Side-chain choices in a minibinder against a tail fiber protein

The target is a tail fiber domain-containing protein from Enterobacter, possibly a single domain of it.

Target sequence: MPFRKIAFAAVPLLLSTYTWADAGSLCCPFSDERLKENIKPLDRSLENILKLKGVSYTWKENKTADVGLIAQDVEKVYPELVKTKDDVKQVDYQKLVAPLIEAVREQQEQINALKADVAKCALKK

Starting binder sequence: RTRQRQQLRQQLERIQRLQQLLQLLQQMLSQTSSSSERRQILRAISRVSSQIRELIRTAREILKAMD

All structures and binding outcomes here are computed predictions, with no affinity measurements to back them.

What does Q26→I do in the binder's first helix? The starting design cannot be placed reliably on the target, so Q26 has no contacts to describe.

Result: Predicted binding is greatly improved, and this becomes the best design so far. I26 rests against target L100 and V104. Replacing a polar amide with a hydrocarbon side chain probably gives the helix a foothold on this hydrophobic surface.

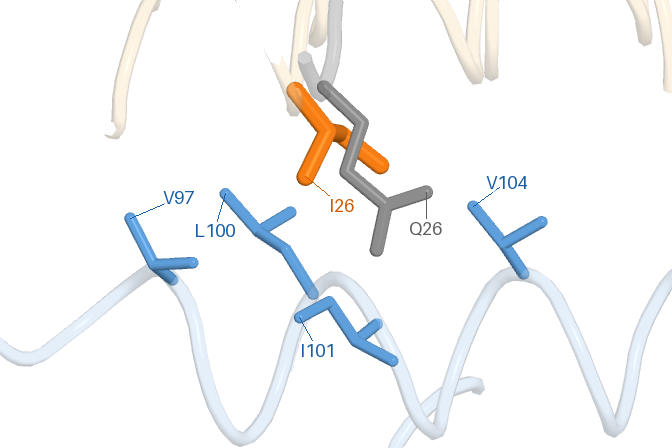
Q26→I near target V97, L100, I101 and V104, with the old side chain gray, the new one orange and target residues blue. In every panel, a dashed line is a polar contact in that particular model; only those that persist from model to model count as bonds in the text.

How does L12→F compare? Binder L12, in the first helix, lies against target L114, K115 and V118.

Result: Predicted binding is sharply reduced, so L12 stays. F12 meets the same residues, but binder Q19 loses its hydrogen bonds to target Q107 and Q108. The larger, rigid ring may shift the helix enough to disturb contacts further along.

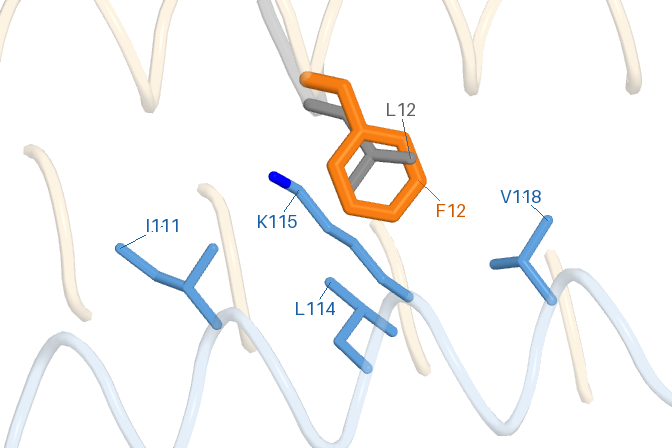
L12→F with target I111, L114, K115 and V118.

What follows from R38→K in the second helix? Binder R38 leans on target Y93.

Result: Predicted binding is essentially unchanged, and R38 is retained. K38 keeps the positive charge and trades the Y93 contact for a hydrogen bond to target Q94. Binder S30 gains a backbone hydrogen bond with Q94, while binder Q19 loses its bond to target Q108. These exchanges seem to balance.

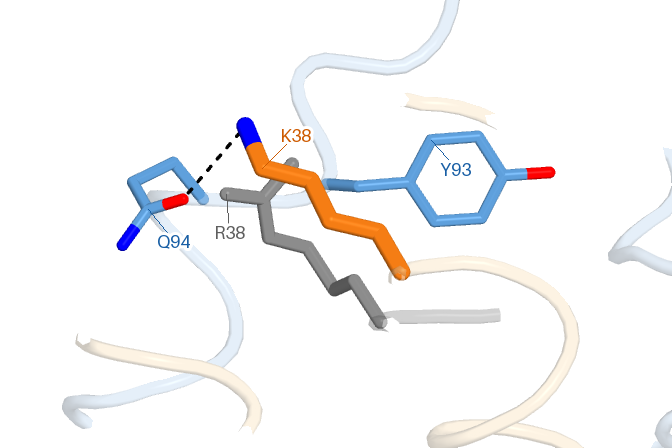
R38→K with target Y93 and Q94.

What about Q40→H, also in the second helix? Binder Q40 only grazes target V67.

Result: The mutation leaves predicted binding about unchanged and is not kept. H40 has no lasting contact with the target, which suggests that this position contributes little with either residue.

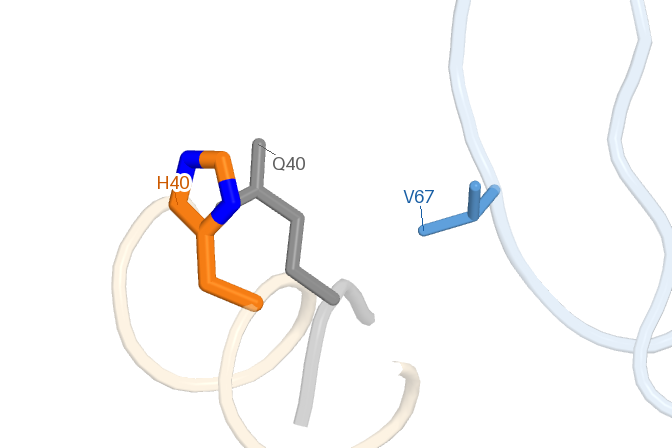
Q40→H with target V67.

How does the design respond to S49→I? Binder S49, a small polar residue in the second helix, makes marginal contact with target Q107.

Result: Predicted binding is improved, and I49 is carried forward. It reaches target L50, although binder Q23 loses touch with target V104. A larger nonpolar side chain probably covers hydrophobic surface that serine leaves open.

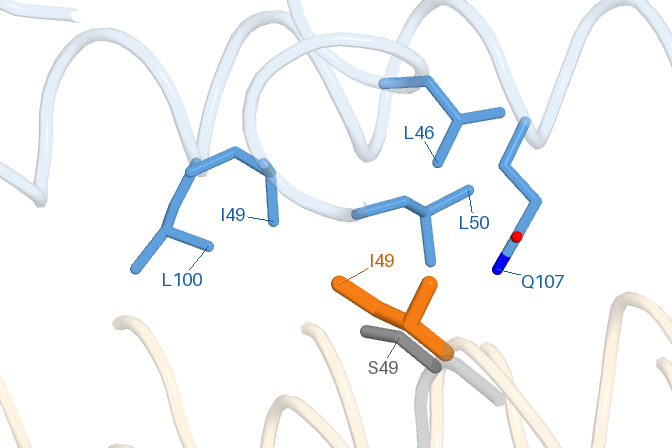
Binder S49→I with target L46, I49, L50, L100 and Q107.

What is the combined effect of L12→I/Q19→I/R43→V? In the first helix, L12 contacts target L114 and V118, while Q19 lies on target I111 and hydrogen-bonds to Q107, Q108 and the V104 backbone. R43, in the second helix, rests on target V67.

Result: This variant has reduced predicted binding and is set aside. I12 touches target K115 instead of leucine's partners, I19 meets target V104 and I111 without hydrogen bonds, and V43 stays on target V67. Binder I56 loses target L114. Lost hydrogen bonds or poorer packing around L114 could be responsible, but no mutation is isolated.

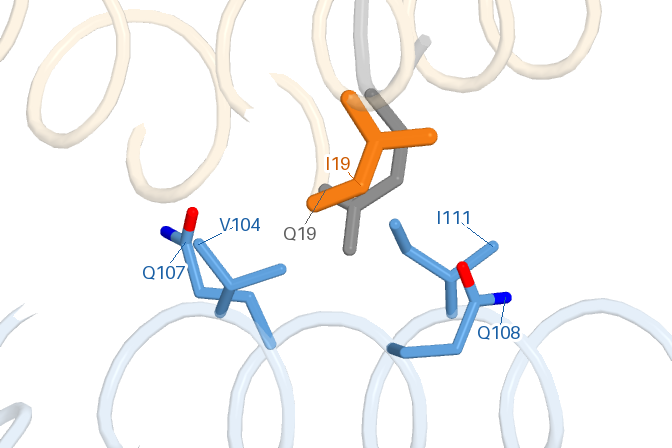
Q19→I with target V104, Q107, Q108 and I111.

How does I26→L/I49→V/R53→V/R60→Y fare? Binder I26 contacts target L100 and V104. In the second helix, I49 and R53 both touch target L50, and R60 lies against target L114 and forms a salt bridge with D117.

Result: Predicted binding is reduced, and none of the mutations is kept. L26 retains only target V104, and V49 gives up target L50 while making a backbone hydrogen bond with Q107. V53 contacts target L46 and L50. Y60 touches target L114 and D117, with a hydrogen bond replacing the salt bridge. Thinner hydrophobic contact at binder positions 26 and 49 is a possible cause, though the effects cannot be separated.

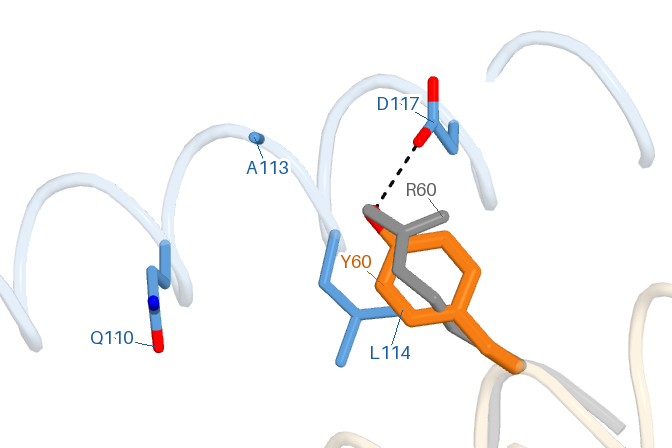
R60→Y with target Q110, A113, L114 and D117.

What happens with L22→Y? Binder L22 sits in the first helix against target V104.

Result: The tyrosine variant shows reduced predicted binding, so L22 remains. Y22 still touches V104 and adds a hydrogen bond to the target L100 backbone. However, binder I26 loses V104, and binder Q19 loses its bond to that residue's backbone. The ring may crowd its neighbors, costing more than the new bond provides.

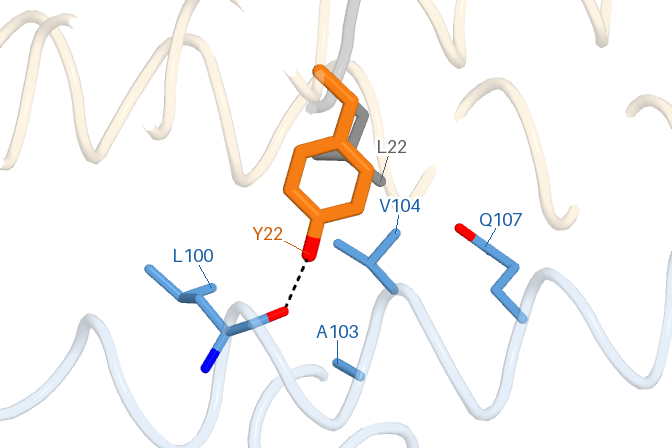
L22→Y with target L100, A103, V104 and Q107.

What does Q19→M/I49→W/R53→L bring? Binder Q19 hydrogen-bonds to target Q107, Q108 and the V104 backbone and touches I111. Binder I49 and R53 both rest on target L50.

Result: With improved predicted binding, this becomes the best design so far. W49 spreads across target L46, L100, A103 and V104 and hydrogen-bonds to Q107. Flexible M19 lies along target V104, Q107, Q108 and I111, so glutamine's hydrogen bonds appear dispensable in this setting. L53 only brushes target L50 and Q107, and binder Q16 gains a hydrogen bond to target Q108. Broader hydrophobic coverage is a likely explanation, but this variant alone cannot divide the credit.

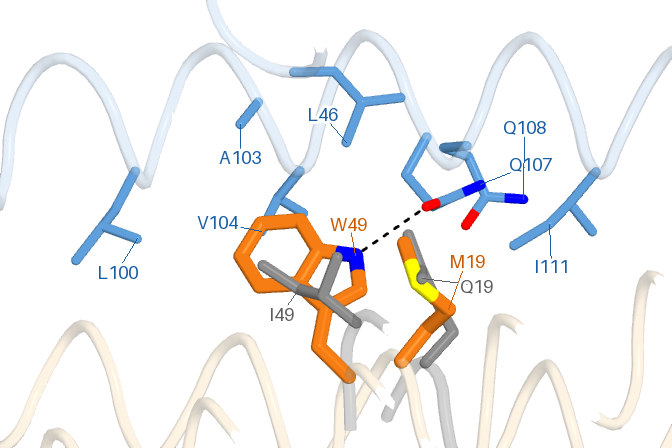
I49→W and Q19→M with target L46, L100, A103, V104, Q107, Q108 and I111.

How does the second helix take R38→Q/L42→I/I52→V/A59→E? Binder R38 and L42 contact target Y93, I52 meets target Q107, and A59 scarcely reaches target L114.

Result: Predicted binding is improved, and the whole set is carried forward. Q38 keeps target Y93, I42 contacts target L69 as well as Y93, and V52 keeps target Q107. E59 extends to target L114 and V118, presumably through the carbon portion of its side chain. Binder R39 also settles against target G68 and Y93, and binder R43 against target V67. The helix may sit more closely at both ends, though no single mutation can be credited.

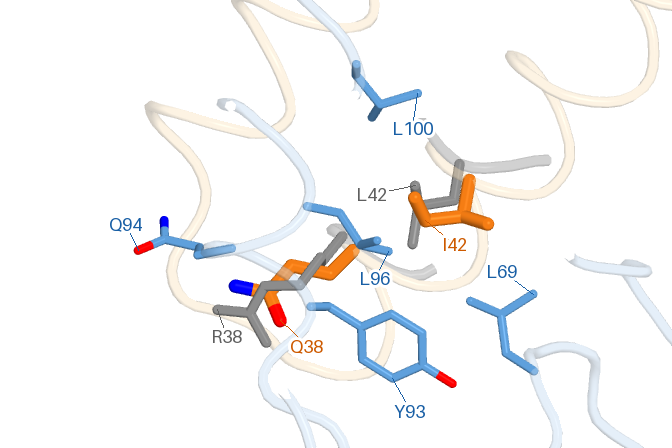
L42→I and R38→Q with target L69, Y93, Q94, L96 and L100.

What is the effect of W49→M? Binder W49 covers target L46, L100, A103 and V104 and hydrogen-bonds to Q107.

Result: Methionine gives reduced predicted binding, and W49 stays. M49 keeps only target L46. Binder L22 and I26 regain target V104, but this apparently does not compensate. A slender chain probably cannot replace the broad indole ring and its hydrogen-bonding NH.

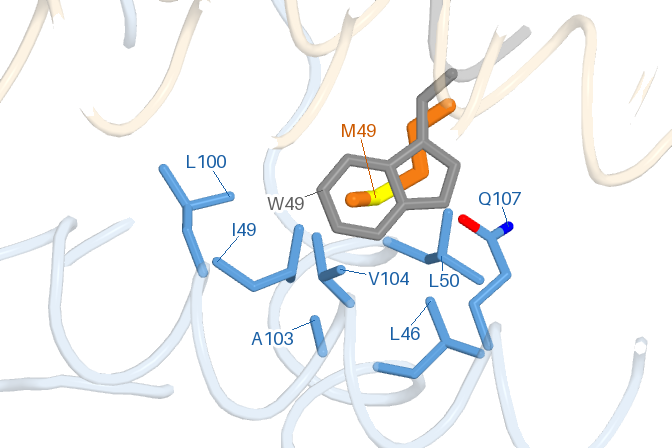
Binder W49→M with target L46, I49, L50, L100, A103, V104 and Q107.

What comes of R1→H/S30→M/W49→I? R1, at the binder's tip, has no persistent target contact. S30, in the first helix, touches target V97 and makes a backbone hydrogen bond with Q94. W49 spans target L46, L100, A103 and V104 and bonds to Q107.

Result: Predicted binding is greatly reduced, and the variant is dropped. H1 stays clear of the target, M30 reproduces serine's contacts, and I49 has just a backbone hydrogen bond with target Q107. Binder L8 loses target V118, and binder Q16 loses its bonds to target Q108 and K115. Removing the ring probably contributes, though the other mutations may matter too.

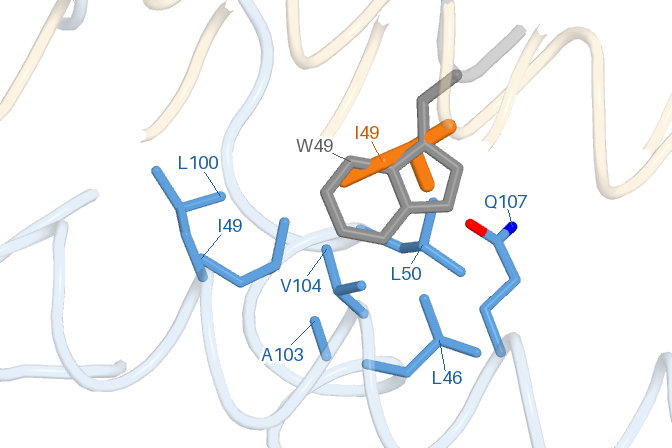
Binder W49→I with target L46, I49, L50, L100, A103, V104 and Q107.

And W49→I by itself? The tryptophan again starts against target L46, L100, A103 and V104, hydrogen-bonded to Q107.

Result: Predicted binding is reduced, so W49 is retained. I49 makes only the backbone hydrogen bond with target Q107, and the same losses appear at binder L8 and Q16. Isoleucine outperforms serine in the earlier design but falls short of tryptophan here, consistent with a site that favors a large hydrophobic surface. The drop is smaller than with R1→H and S30→M included, a difference their contacts do not explain.

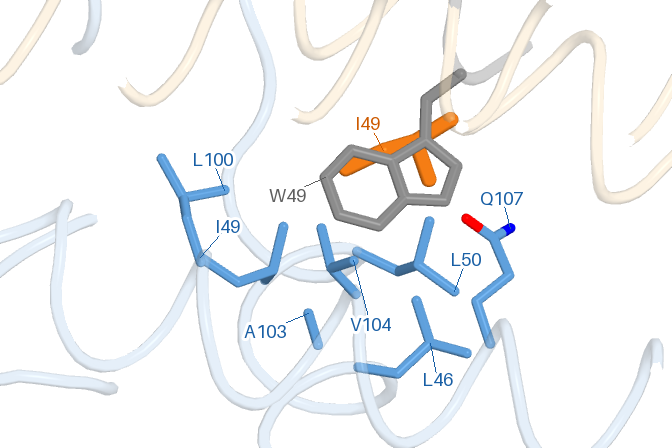
Binder W49→I alone, with target L46, I49, L50, L100, A103, V104 and Q107.

Does Q23→R make a difference? Binder Q23, in the first helix, touches target V104.

Result: Predicted binding remains about unchanged, and Q23 stays. R23 keeps V104 and adds a hydrogen bond to target Q108, while binder Q16 loses its bond to target K115. The gain and loss may cancel.

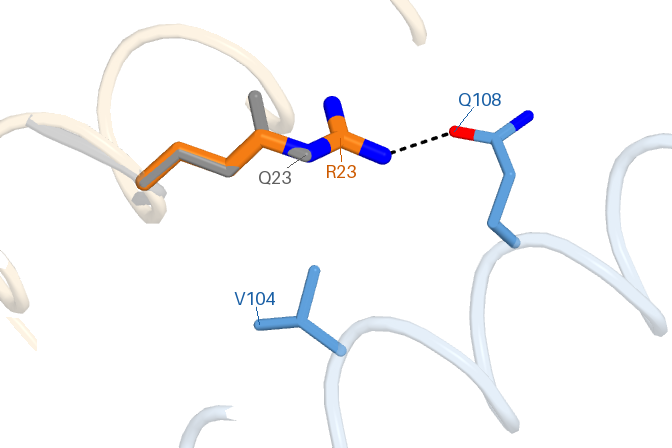
Q23→R with target V104 and Q108.

What does R60→Y do on its own? In the best design so far, binder R60 makes only glancing contact with target L114.

Result: Essentially unchanged predicted binding leaves R60 in place. Y60 lies more fully on L114, while binder T32 loses a backbone hydrogen bond with target Q94. This neutral outcome cautions against blaming Y60 for the earlier combined loss, although R60 has a salt bridge in that design that it lacks here.

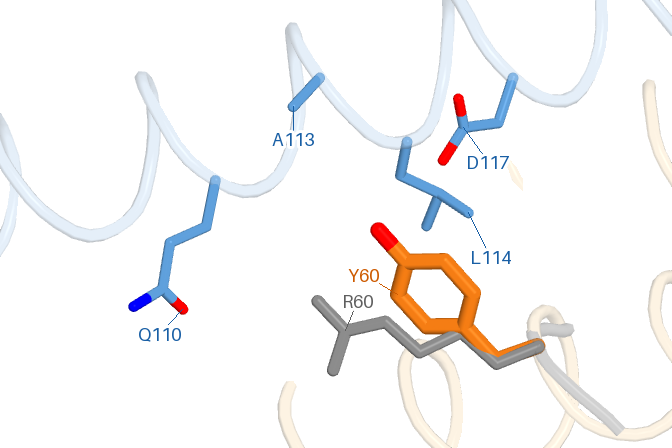
R60→Y alone, with target Q110, A113, L114 and D117.

How does T32→H behave in the loop between the helices? Binder T32 makes a backbone hydrogen bond with target Q94.

Result: Predicted binding is about unchanged, and T32 is kept. H32 makes the same bond, which plausibly depends little on the side chain. A new salt bridge between binder D67 and target K124 brings no evident benefit.

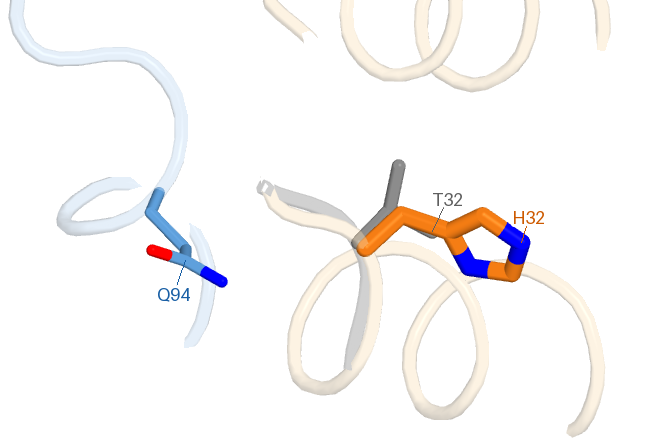
T32→H with target Q94.

The best design overall carries Q19→M/Q26→I/R38→Q/L42→I/S49→W/I52→V/R53→L/A59→E. Its predicted binding is greatly improved over the start, and its interface is modelled with confidence.

Final binder sequence: RTRQRQQLRQQLERIQRLMQLLQLLIQMLSQTSSSSEQRQIIRAISRVWSQVLELIRTEREILKAMD

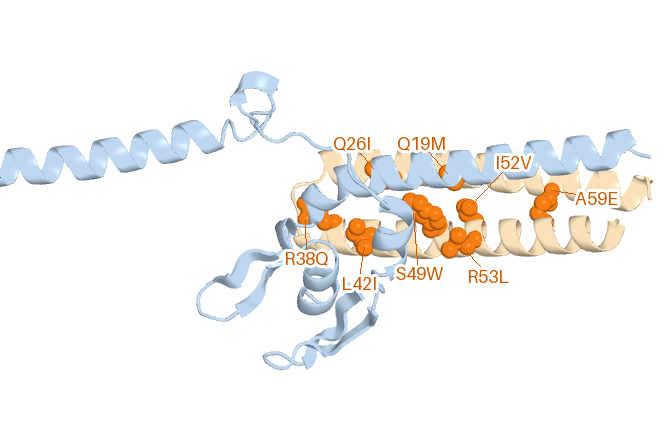
The whole final complex, with the target pale blue, the binder pale orange and side chains that differ from the start as orange spheres.

The predictions favor two binder helices covering the target's hydrophobic stripe from V97 to C121. The best-supported choices are isoleucine at binder position 26, against target L100, and tryptophan at binder position 49, covering target L46, L100, A103 and V104 while bonding to Q107. Leucine is preferred to an aromatic ring at binder positions 12 and 22. M19 along target V104 to I111, I42 against target L69 and Y93, and E59 on target L114 and V118 also fit, though each is supported only in combination.

Other modelled contacts, not tested individually, include binder I45 on target L100, I15 and I56 on target I111, and L63 on target V118 and C121. Polar links complete the interface: binder Q16 bonds to target Q108 and K115, R39 pairs with target D66, and binder residues 29, 30 and 32 make backbone hydrogen bonds with target Q94. The single mutations tried at binder positions 23, 32, 38, 40 and 60 matter little. Above all, the predictions favor avoiding a smaller side chain at binder position 49, and avoiding added bulk in the first helix that displaces neighboring contacts, even when it offers a new hydrogen bond.